Student: The target is a transcriptional regulator from unclassified Streptomyces, possibly only one domain of it.
Target sequence: MPEHRPGRALATDEPGRIPALVSSCRLRLARLLAEMIPGARTLYVTLRGPAGAWPNPHGTAHDAAGRRIPLSRLQARTAARWTLRAFPEADWDQDHTFELRTGLLLRTPAPQAIASGGR
The starting antibody Fv, heavy then light chain: VH: QVQLQESGPGLVKPSETLSLTCAVSGYSISSGQSWGWIRQPPGKGLEWIGSILLSELTDYNPSLKSRVTISVDTSKNQFSLKLSSVTAADTAVYYCAGQNVFRGYFDNWGQGTLVTVSS VL: QSVLTQPPSVSAAPGQKVTISCSGSSSNIDPNSVSWYQQLPGTAPKKLIYDSSKRASGIPDRFSGSKSGTSATLGITGLQTGDEADYYCGTHDDSRGFVFGGGTKLEIK

Computed backbone of the complex, before any changes:
Amino acid sequence: MPEHRPGRALATDEPGRIPALVSSCRLRLARLLAEMIPGARTLYVTLRGPAGAWPNPHGTAHDAAGRRIPLSRLQARTAARWTLRAFPEADWDQDHTFELRTGLLLRTPAPQAIASGGR
Amino acid sequence: QVQLQESGPGLVKPSETLSLTCAVSGYSISSGQSWGWIRQPPGKGLEWIGSILLSELTDYNPSLKSRVTISVDTSKNQFSLKLSSVTAADTAVYYCAGQNVFRGYFDNWGQGTLVTVSS
Amino acid sequence: QSVLTQPPSVSAAPGQKVTISCSGSSSNIDPNSVSWYQQLPGTAPKKLIYDSSKRASGIPDRFSGSKSGTSATLGITGLQTGDEADYYCGTHDDSRGFVFGGGTKLEIK
Repeated sequence: MPEHRPGRALATDEPGRIPALVSSCRLRLARLLAEMIPGARTLYVTLRGPAGAWPNPHGTAHDAAGRRIPLSRLQARTAARWTLRAFPEADWDQDHTFELRTGLLLRTPAPQAIASGGR
Repeated sequence: QVQLQESGPGLVKPSETLSLTCAVSGYSISSGQSWGWIRQPPGKGLEWIGSILLSELTDYNPSLKSRVTISVDTSKNQFSLKLSSVTAADTAVYYCAGQNVFRGYFDNWGQGTLVTVSS
Repeated sequence: QSVLTQPPSVSAAPGQKVTISCSGSSSNIDPNSVSWYQQLPGTAPKKLIYDSSKRASGIPDRFSGSKSGTSATLGITGLQTGDEADYYCGTHDDSRGFVFGGGTKLEIK
């Protein structure tokens, strides 16, 4: 029984009413992931991971130069699952990039755009 | 010198909720560490119950997930376990521990507390 | 029953060596690090080995860990009576989250 609440994204349209705990969790998660994956700048997150049927959460880390940083399956899955839990309002039929310096989640138009998606 | 100590009732009646608290000293619970609960029925092996990261991001053993809640009280530097609808099968020594989720291990185990489910 | 299989018990004399196996699958051990825990009688478990082969702080070098494919092994040499304990492997499993092996009781004769 899905509660289809794209309208709950309205919390982002109410400045000063954004739940402080949710915002703090996202930024703290970004900082934690950057600590755990030295050099990581972005985490590309998909539900189309390579080792299973959809939904198969998988994260891919890149450094500032756009180079992939290798992760074990536990690490790739865990980072993705944490990001999914931190952004439940996102449309995960689409892939997203978690920017680890800002705690922002951006929809991913292409893998190369992940490295430049922070503008 | 991180130290963890479990507390809570040692006897719980069937169908009631088992409720335990883990006090953390020597480390701030909000510092990005993961925290977990593990149990061990008398004479049996270890079973992971669940973990919590950043006071919000929970991960539960699927066999228990419908009955488990793990939460954090940052003001008391404690985290808690609630296991609902207990039966005799839930009789066990319950441990809290620190967890490095990204490396996949537990350390800083508490001493454990026996919880008996009996009428 | 755990998806990580350990022998229920092993035994050896003081000074000898033993190995304790932990057999898993491509869903758990193969893609992930393995940790090992020692539980002395009447006590809480403690971390013995992490990252499959690294000793926890204060653990003597007669304890060693290794991993190959879907299996992990804990090695203990120069056995002492104080090594009598239960030993558990642990790792992440794709469908179950964190899992422990069934445990191995080490008896020193």

Tutor: Nothing here was tested at the bench: the structures and the effects of every mutation are a prediction model's output.

Student: Numbering residues straight along each chain, what happens in the first round, with heavy L57Q, F102L and G104W together?

Tutor: The calculation strongly disfavors the trio, so the parent sequence stays. In the parent, heavy Leu57 in CDR-H2 lies against target Cys25, Leu29, Trp82 and Arg85, while heavy Phe102 in CDR-H3 covers target Met36, Ile37 and Gln75. Heavy Gly104 only grazes target Leu74. The variant has no reliable predicted placement, so its new contacts can't be read. Perhaps a smaller, non-aromatic Leu102 fills the Phe102 site less well, but the round can't separate the three.

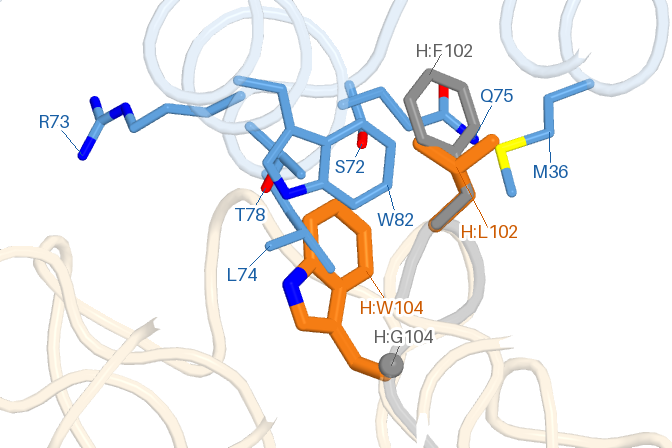
Close-up of heavy F102L and G104W, with old side chains gray, new ones orange, and target Met36, Ser72, Arg73, Leu74, Gln75, Thr78 and Trp82 blue. Throughout, dashed lines are the polar contacts of just the one model drawn; the text goes by what most predictions agree on, which may be fewer bonds.

Student: Next, from the same parent: heavy L53I, L54I, F102D and G104L?

Tutor: This is a far poorer predicted binder, and the parent sequence is kept. Heavy Leu53 touches target Leu32 and Trp82; heavy Leu54 touches target Arg28 and Leu29, and its backbone hydrogen-bonds to Arg28. Again the model finds no dependable pose. A likely contributor is F102D, which would put a negative charge where an aromatic ring met target Met36 and Ile37.

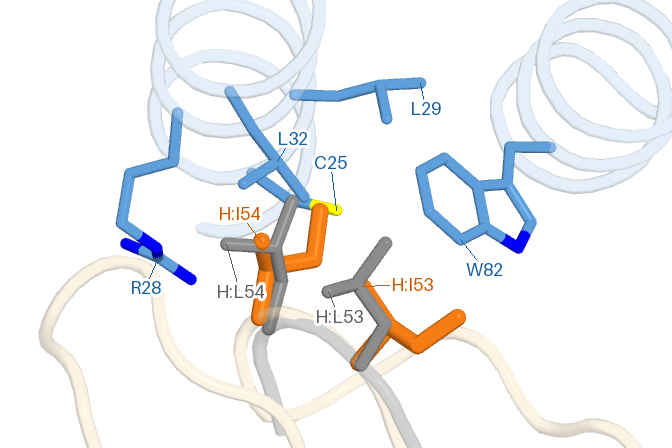
Close-up of heavy L53I and L54I, with target Cys25, Arg28, Leu29, Leu32 and Trp82.

Student: And heavy S34L, L53F and L57P?

Tutor: The set underperforms in silico, so it is dropped. Heavy Phe53 keeps target Trp82 but loses Leu32, and heavy Pro57 has no lasting contact where Leu57 had four. Heavy Leu54 also lets go of target Arg28 and Leu29 with its side chain. A new salt bridge from heavy Glu56 to target Arg85 doesn't make up for this. Heavy Ser34 had no steady contact, and Leu34 has none either. The lost nonpolar contact around position 57 may be the main cost.

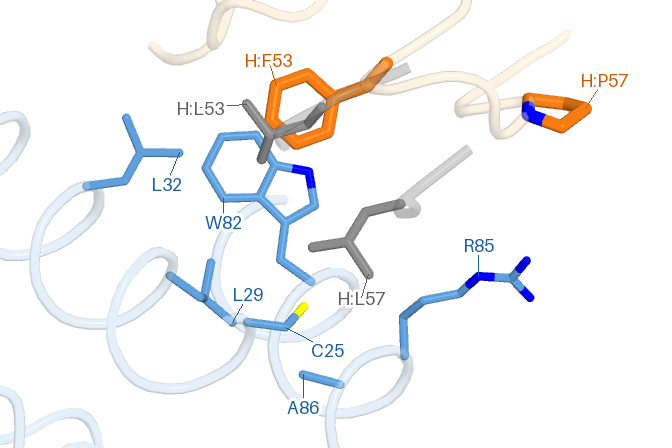
Close-up of heavy L53F and L57P, with target Cys25, Leu29, Leu32, Trp82, Arg85 and Ala86.

Student: What about heavy S30M and R103W with light P31F?

Tutor: The prediction is essentially unchanged, so the parent sequence stays. Light Pro31, in CDR-L1, rests on target Arg73; Phe31 reaches Ala51 and Arg77 as well. Heavy Met30 and Trp103 do little more than graze the target, as the old residues did. The pose moves, though, and heavy Asp59 loses its salt bridge with target Arg81 while light Asp30 gains one with Arg73. Those gains and losses may simply offset each other.

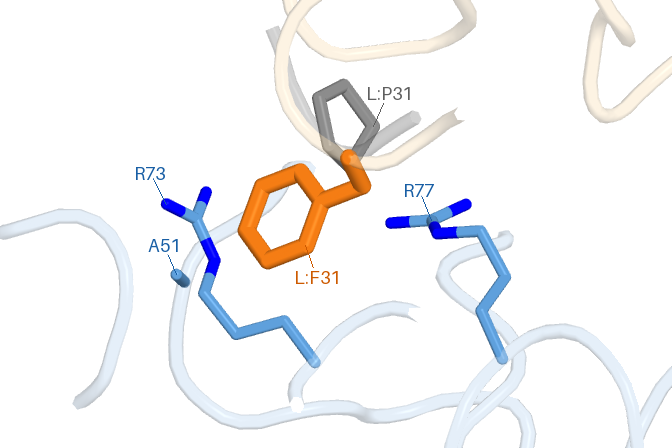
Close-up of light P31F, with target Ala51, Arg73 and Arg77.

Student: Heavy F102P with light S26R?

Tutor: The modelled interaction gets much weaker, and neither mutation is adopted. Light Ser26 holds target Arg73 through a backbone hydrogen bond, and heavy Phe102 makes its usual CDR-H3 contacts. The variant's pose can't be trusted. One plausible factor is charge: light Arg26 would bring a positive side chain towards a positive target residue.

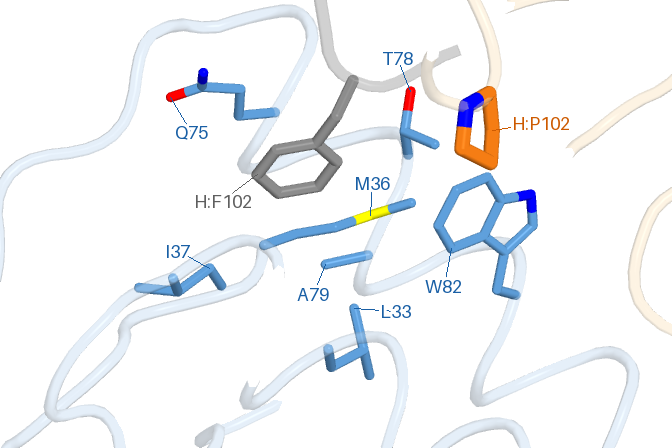
Close-up of heavy F102P, with target Leu33, Met36, Ile37, Gln75, Thr78, Ala79 and Trp82.

Student: Heavy L57P again, now with light N28D?

Tutor: It is predicted to diminish binding sharply, and the parent sequence remains. Light Asn28 had no steady contact to lose, whereas heavy Leu57 had four target neighbors. Proline offers less nonpolar surface than leucine, which may matter here as in the earlier P57 round. With no reliable pose, that stays a guess.

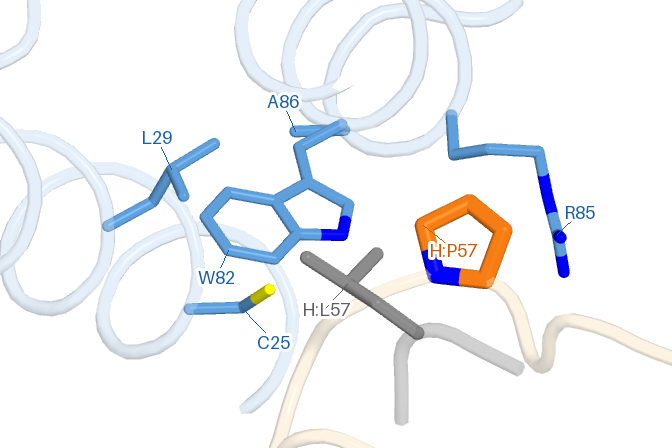
Close-up of heavy L57P, with target Cys25, Leu29, Trp82, Arg85 and Ala86.

Student: Position 57 again, with an acid: heavy L57D plus T58E?

Tutor: This pair outperforms the parent in silico and becomes the new parent sequence. Heavy Asp57 gives up the nonpolar contacts of Leu57 for a salt bridge with target Arg81. Heavy Glu58 bonds to Arg81 through its backbone, where Thr58 had bonded to Arg85. Heavy Asp59 now pairs with target Arg77, and heavy Phe102 adds Thr78. Some contacts of heavy Leu53 and Leu54 disappear. Acids facing an arginine-rich surface are a reasonable explanation, though the two mutations came together.

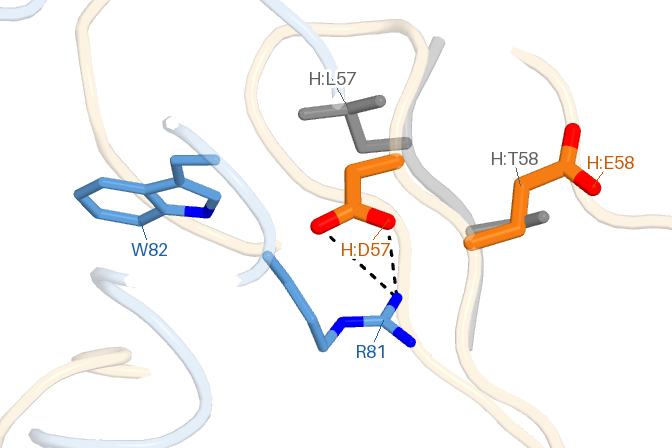
Close-up of heavy L57D and T58E, with target Arg81 and Trp82.

Student: From that parent, heavy S30P, D57S and F102W?

Tutor: The calculation disfavors them heavily, so Asp57 and Phe102 stay. Serine is uncharged and can't keep the salt bridge to target Arg81, which may be part of the problem. Heavy Phe102 was touching target Met36, Ile37, Gln75, Thr78 and Trp82, but with no confident placement we can't see how Trp102 would sit. Heavy Ser30 had no steady contact.

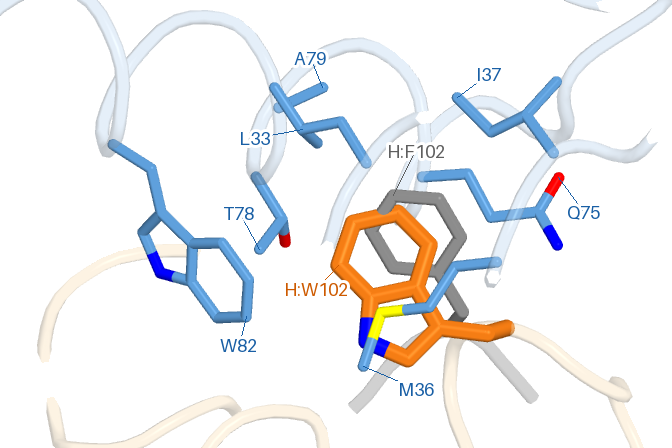
Close-up of heavy F102W, with target Leu33, Met36, Ile37, Gln75, Thr78, Ala79 and Trp82.

Student: Heavy L53F returns, this time with D59E and R103K?

Tutor: Together they make a better predicted binder, and all three carry forward. Heavy Phe53 touches target Leu32 and Trp82, where Leu53 had kept only Trp82. Heavy Glu59 preserves the salt bridge with target Arg77, and heavy Lys103 merely skims Leu74 and Gln75, as Arg103 did. The broader aromatic side chain at 53 may help, but nothing isolates it.

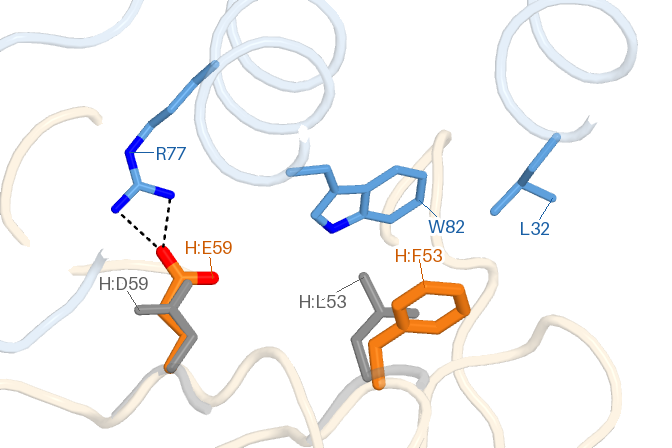
Close-up of heavy L53F and D59E, with target Leu32, Arg77 and Trp82.

Student: Now heavy G32K, F53W and D57Q, with light S27R?

Tutor: The combination is a poorer predicted binder and is rejected. Heavy Lys32, in CDR-H1, does gain a salt bridge with target Glu35 and contact with Leu32. But heavy Trp53 keeps only Trp82, and heavy Gln57 swaps the Arg81 salt bridge for contact with Arg85. Light Arg27 still just brushes Arg73. Losing the charge at 57 is a likely cost.

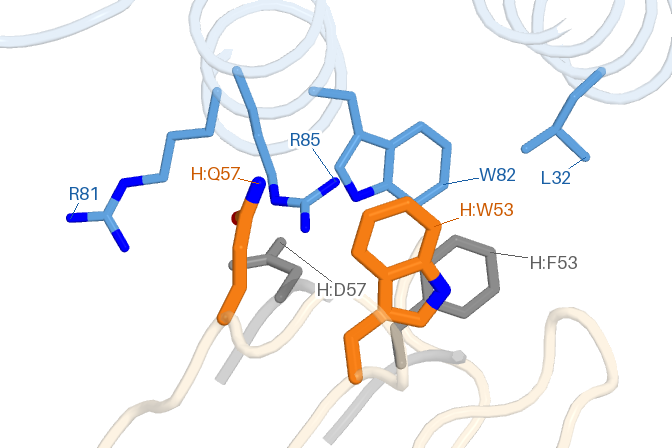
Close-up of heavy F53W and D57Q, with target Leu32, Arg81, Trp82 and Arg85.

Student: Heavy S55D, E58D and F102M, with light P31E?

Tutor: Binding is predicted to drop a great deal, so the parent sequence stands. The contacts don't explain the size of that drop. Heavy Met102 loses only target Ala79, and light Glu31 even adds a salt bridge with Arg73. Heavy Asp55 makes no steady contact, and heavy Asp58 grazes Arg81 as Glu58 did. The pose shifts, and light Ser26 loses its backbone bond to Arg73.

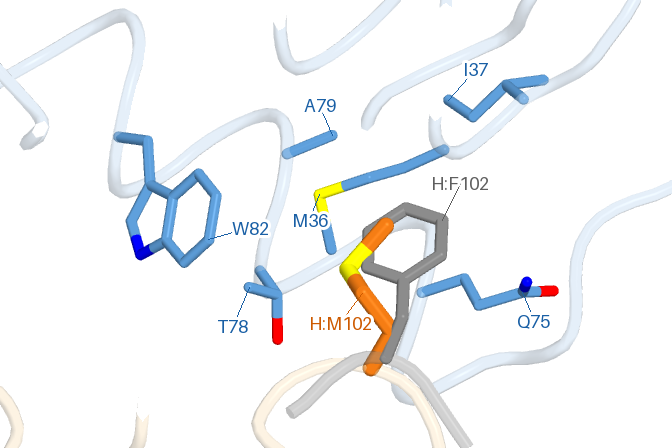
Close-up of heavy F102M, with target Met36, Ile37, Gln75, Thr78, Ala79 and Trp82.

Student: Heavy F53L and E59S, with light P31N?

Tutor: The modelled interaction becomes far weaker, and the parent sequence is unchanged. Heavy Glu59 pairs with target Arg77, which an uncharged serine can't do; that may contribute. Heavy Phe53 and light Pro31 also had contacts at stake, the latter with Arg73, but the pose is too uncertain to show what replaced them.

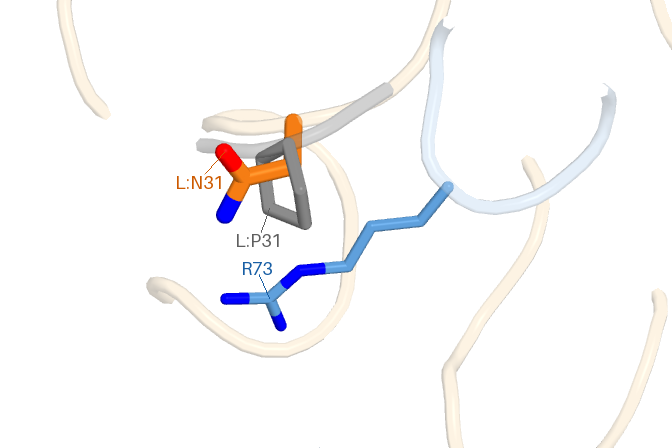
Close-up of light P31N, with target Arg73.

Student: F53L once more, with heavy S55L and light N28D and N32D?

Tutor: Again the set underperforms by a wide margin and is discarded. Heavy Leu53 keeps target Trp82 but loses Leu32. Heavy Leu55 gains contact with Arg85 and Ala86. Light Asn32's side chain had bonded to the backbone of Arg73 and Leu74; Asp32 keeps only the Arg73 bond. Light Asp28 stays out of contact. The pose also shifts, costing light Ser26 and Pro31 their backbone bonds to Arg73. Those combined losses may explain the result.

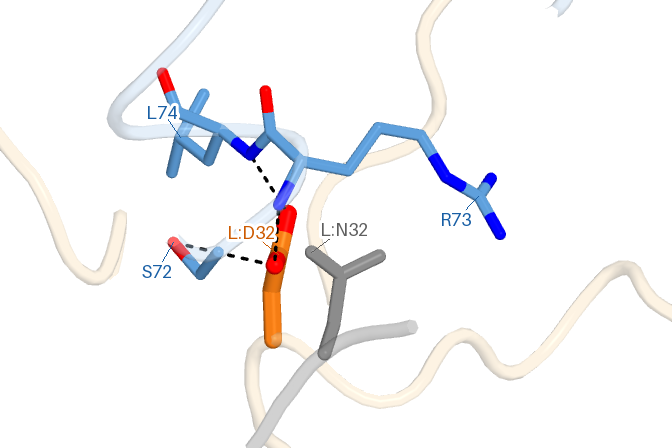
Close-up of light N32D, with target Ser72, Arg73 and Leu74.

Student: Heavy G32K reappears, with E56L and V101P, plus light S95K?

Tutor: The calculation favors this set, and all four mutations enter the parent sequence. Heavy Lys32 pairs with target Glu35 and also touches Leu32. Heavy Leu56 adds contact with Trp82 while its backbone still bonds to Arg85. Heavy Pro101 keeps Trp82 but not Met36, and heavy Phe102 now reaches Trp82 too. Light Lys95 has no steady contact. Opposite charges at 32 and nonpolar contact at 56 are plausible reasons, with credit shared.

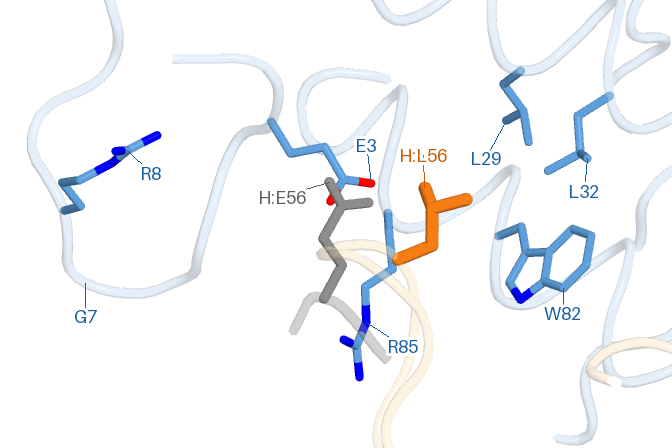
Close-up of heavy E56L, with target Glu3, Gly7, Arg8, Leu29, Leu32, Trp82 and Arg85.

Student: Heavy D57Q, with light S27Y, P31W and D94Q?

Tutor: It is a much poorer predicted binder, so the parent sequence holds. Light Asp94, in CDR-L3, has a salt bridge with target Arg73; Gln94 scarcely meets it. Heavy Gln57 stays on Trp82 but loses the Arg81 salt bridge, which heavy Glu59 picks up instead. Light Trp31 keeps Pro31's contacts, and light Tyr27 has no steady one. The loss of acidic side chains is the likeliest reason.

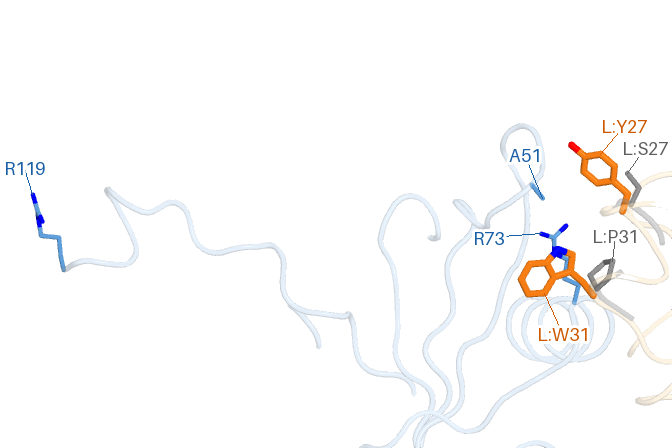
Close-up of light S27Y and P31W, with target Ala51, Arg73 and Arg119.

Student: So which design finishes best?

Tutor: The parent sequence from the round with heavy G32K, E56L and V101P and light S95K. It is predicted to bind far better than the start, with a confident modelled interface.
Final design, heavy then light chain: VH: QVQLQESGPGLVKPSETLSLTCAVSGYSISSKQSWGWIRQPPGKGLEWIGSIFLSLDEEYNPSLKSRVTISVDTSKNQFSLKLSSVTAADTAVYYCAGQNPFKGYFDNWGQGTLVTVSS VL: QSVLTQPPSVSAAPGQKVTISCSGSSSNIDPNSVSWYQQLPGTAPKKLIYDSSKRASGIPDRFSGSKSGTSATLGITGLQTGDEADYYCGTHDDKRGFVFGGGTKLEIK

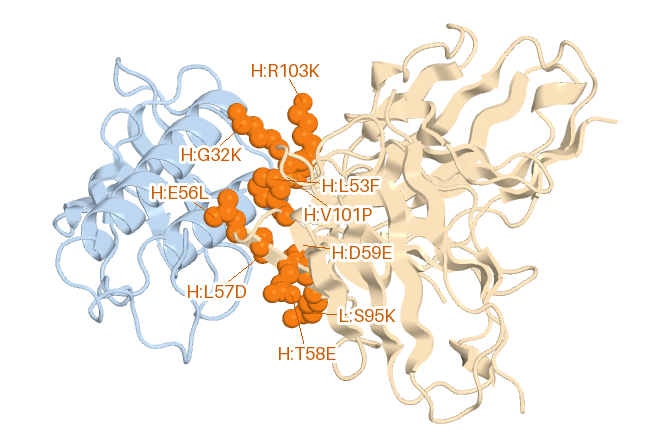
The whole final complex, target pale blue and binder pale orange, with side chains that differ from the start as orange spheres.

Student: What does this target want from a binder?

Tutor: The predictions favor acids against its arginines: heavy Asp57 for Arg81, heavy Glu59 for Arg77 and light Asp94 for Arg73. Every round that put Gln, Ser or Pro at heavy 57 was disfavored, always with other mutations present. Heavy Phe102 is the aromatic center, touching Met36, Ile37, Thr78 and Trp82 among others; Leu, Asp, Pro, Trp and Met there all appeared in strongly disfavored sets.

Around Trp82, nonpolar side chains suit heavy 53, 56 and 101. Phe53 looks better than Leu or Trp, though it also featured in one disfavored set. Lys32 suits Glu35, but it appeared in both a favored and a disfavored round, so its own value is unsettled. On the light chain, Asn32 and the backbones of Ser26 and Pro31 help hold the stretch at Arg73 and Leu74.

What the predictions advise against is removing those acids, replacing Phe102, or putting bulk at heavy Gly104, where Trp and Leu each came with a failed set. Since mutations were nearly always grouped, these are leads to test one at a time.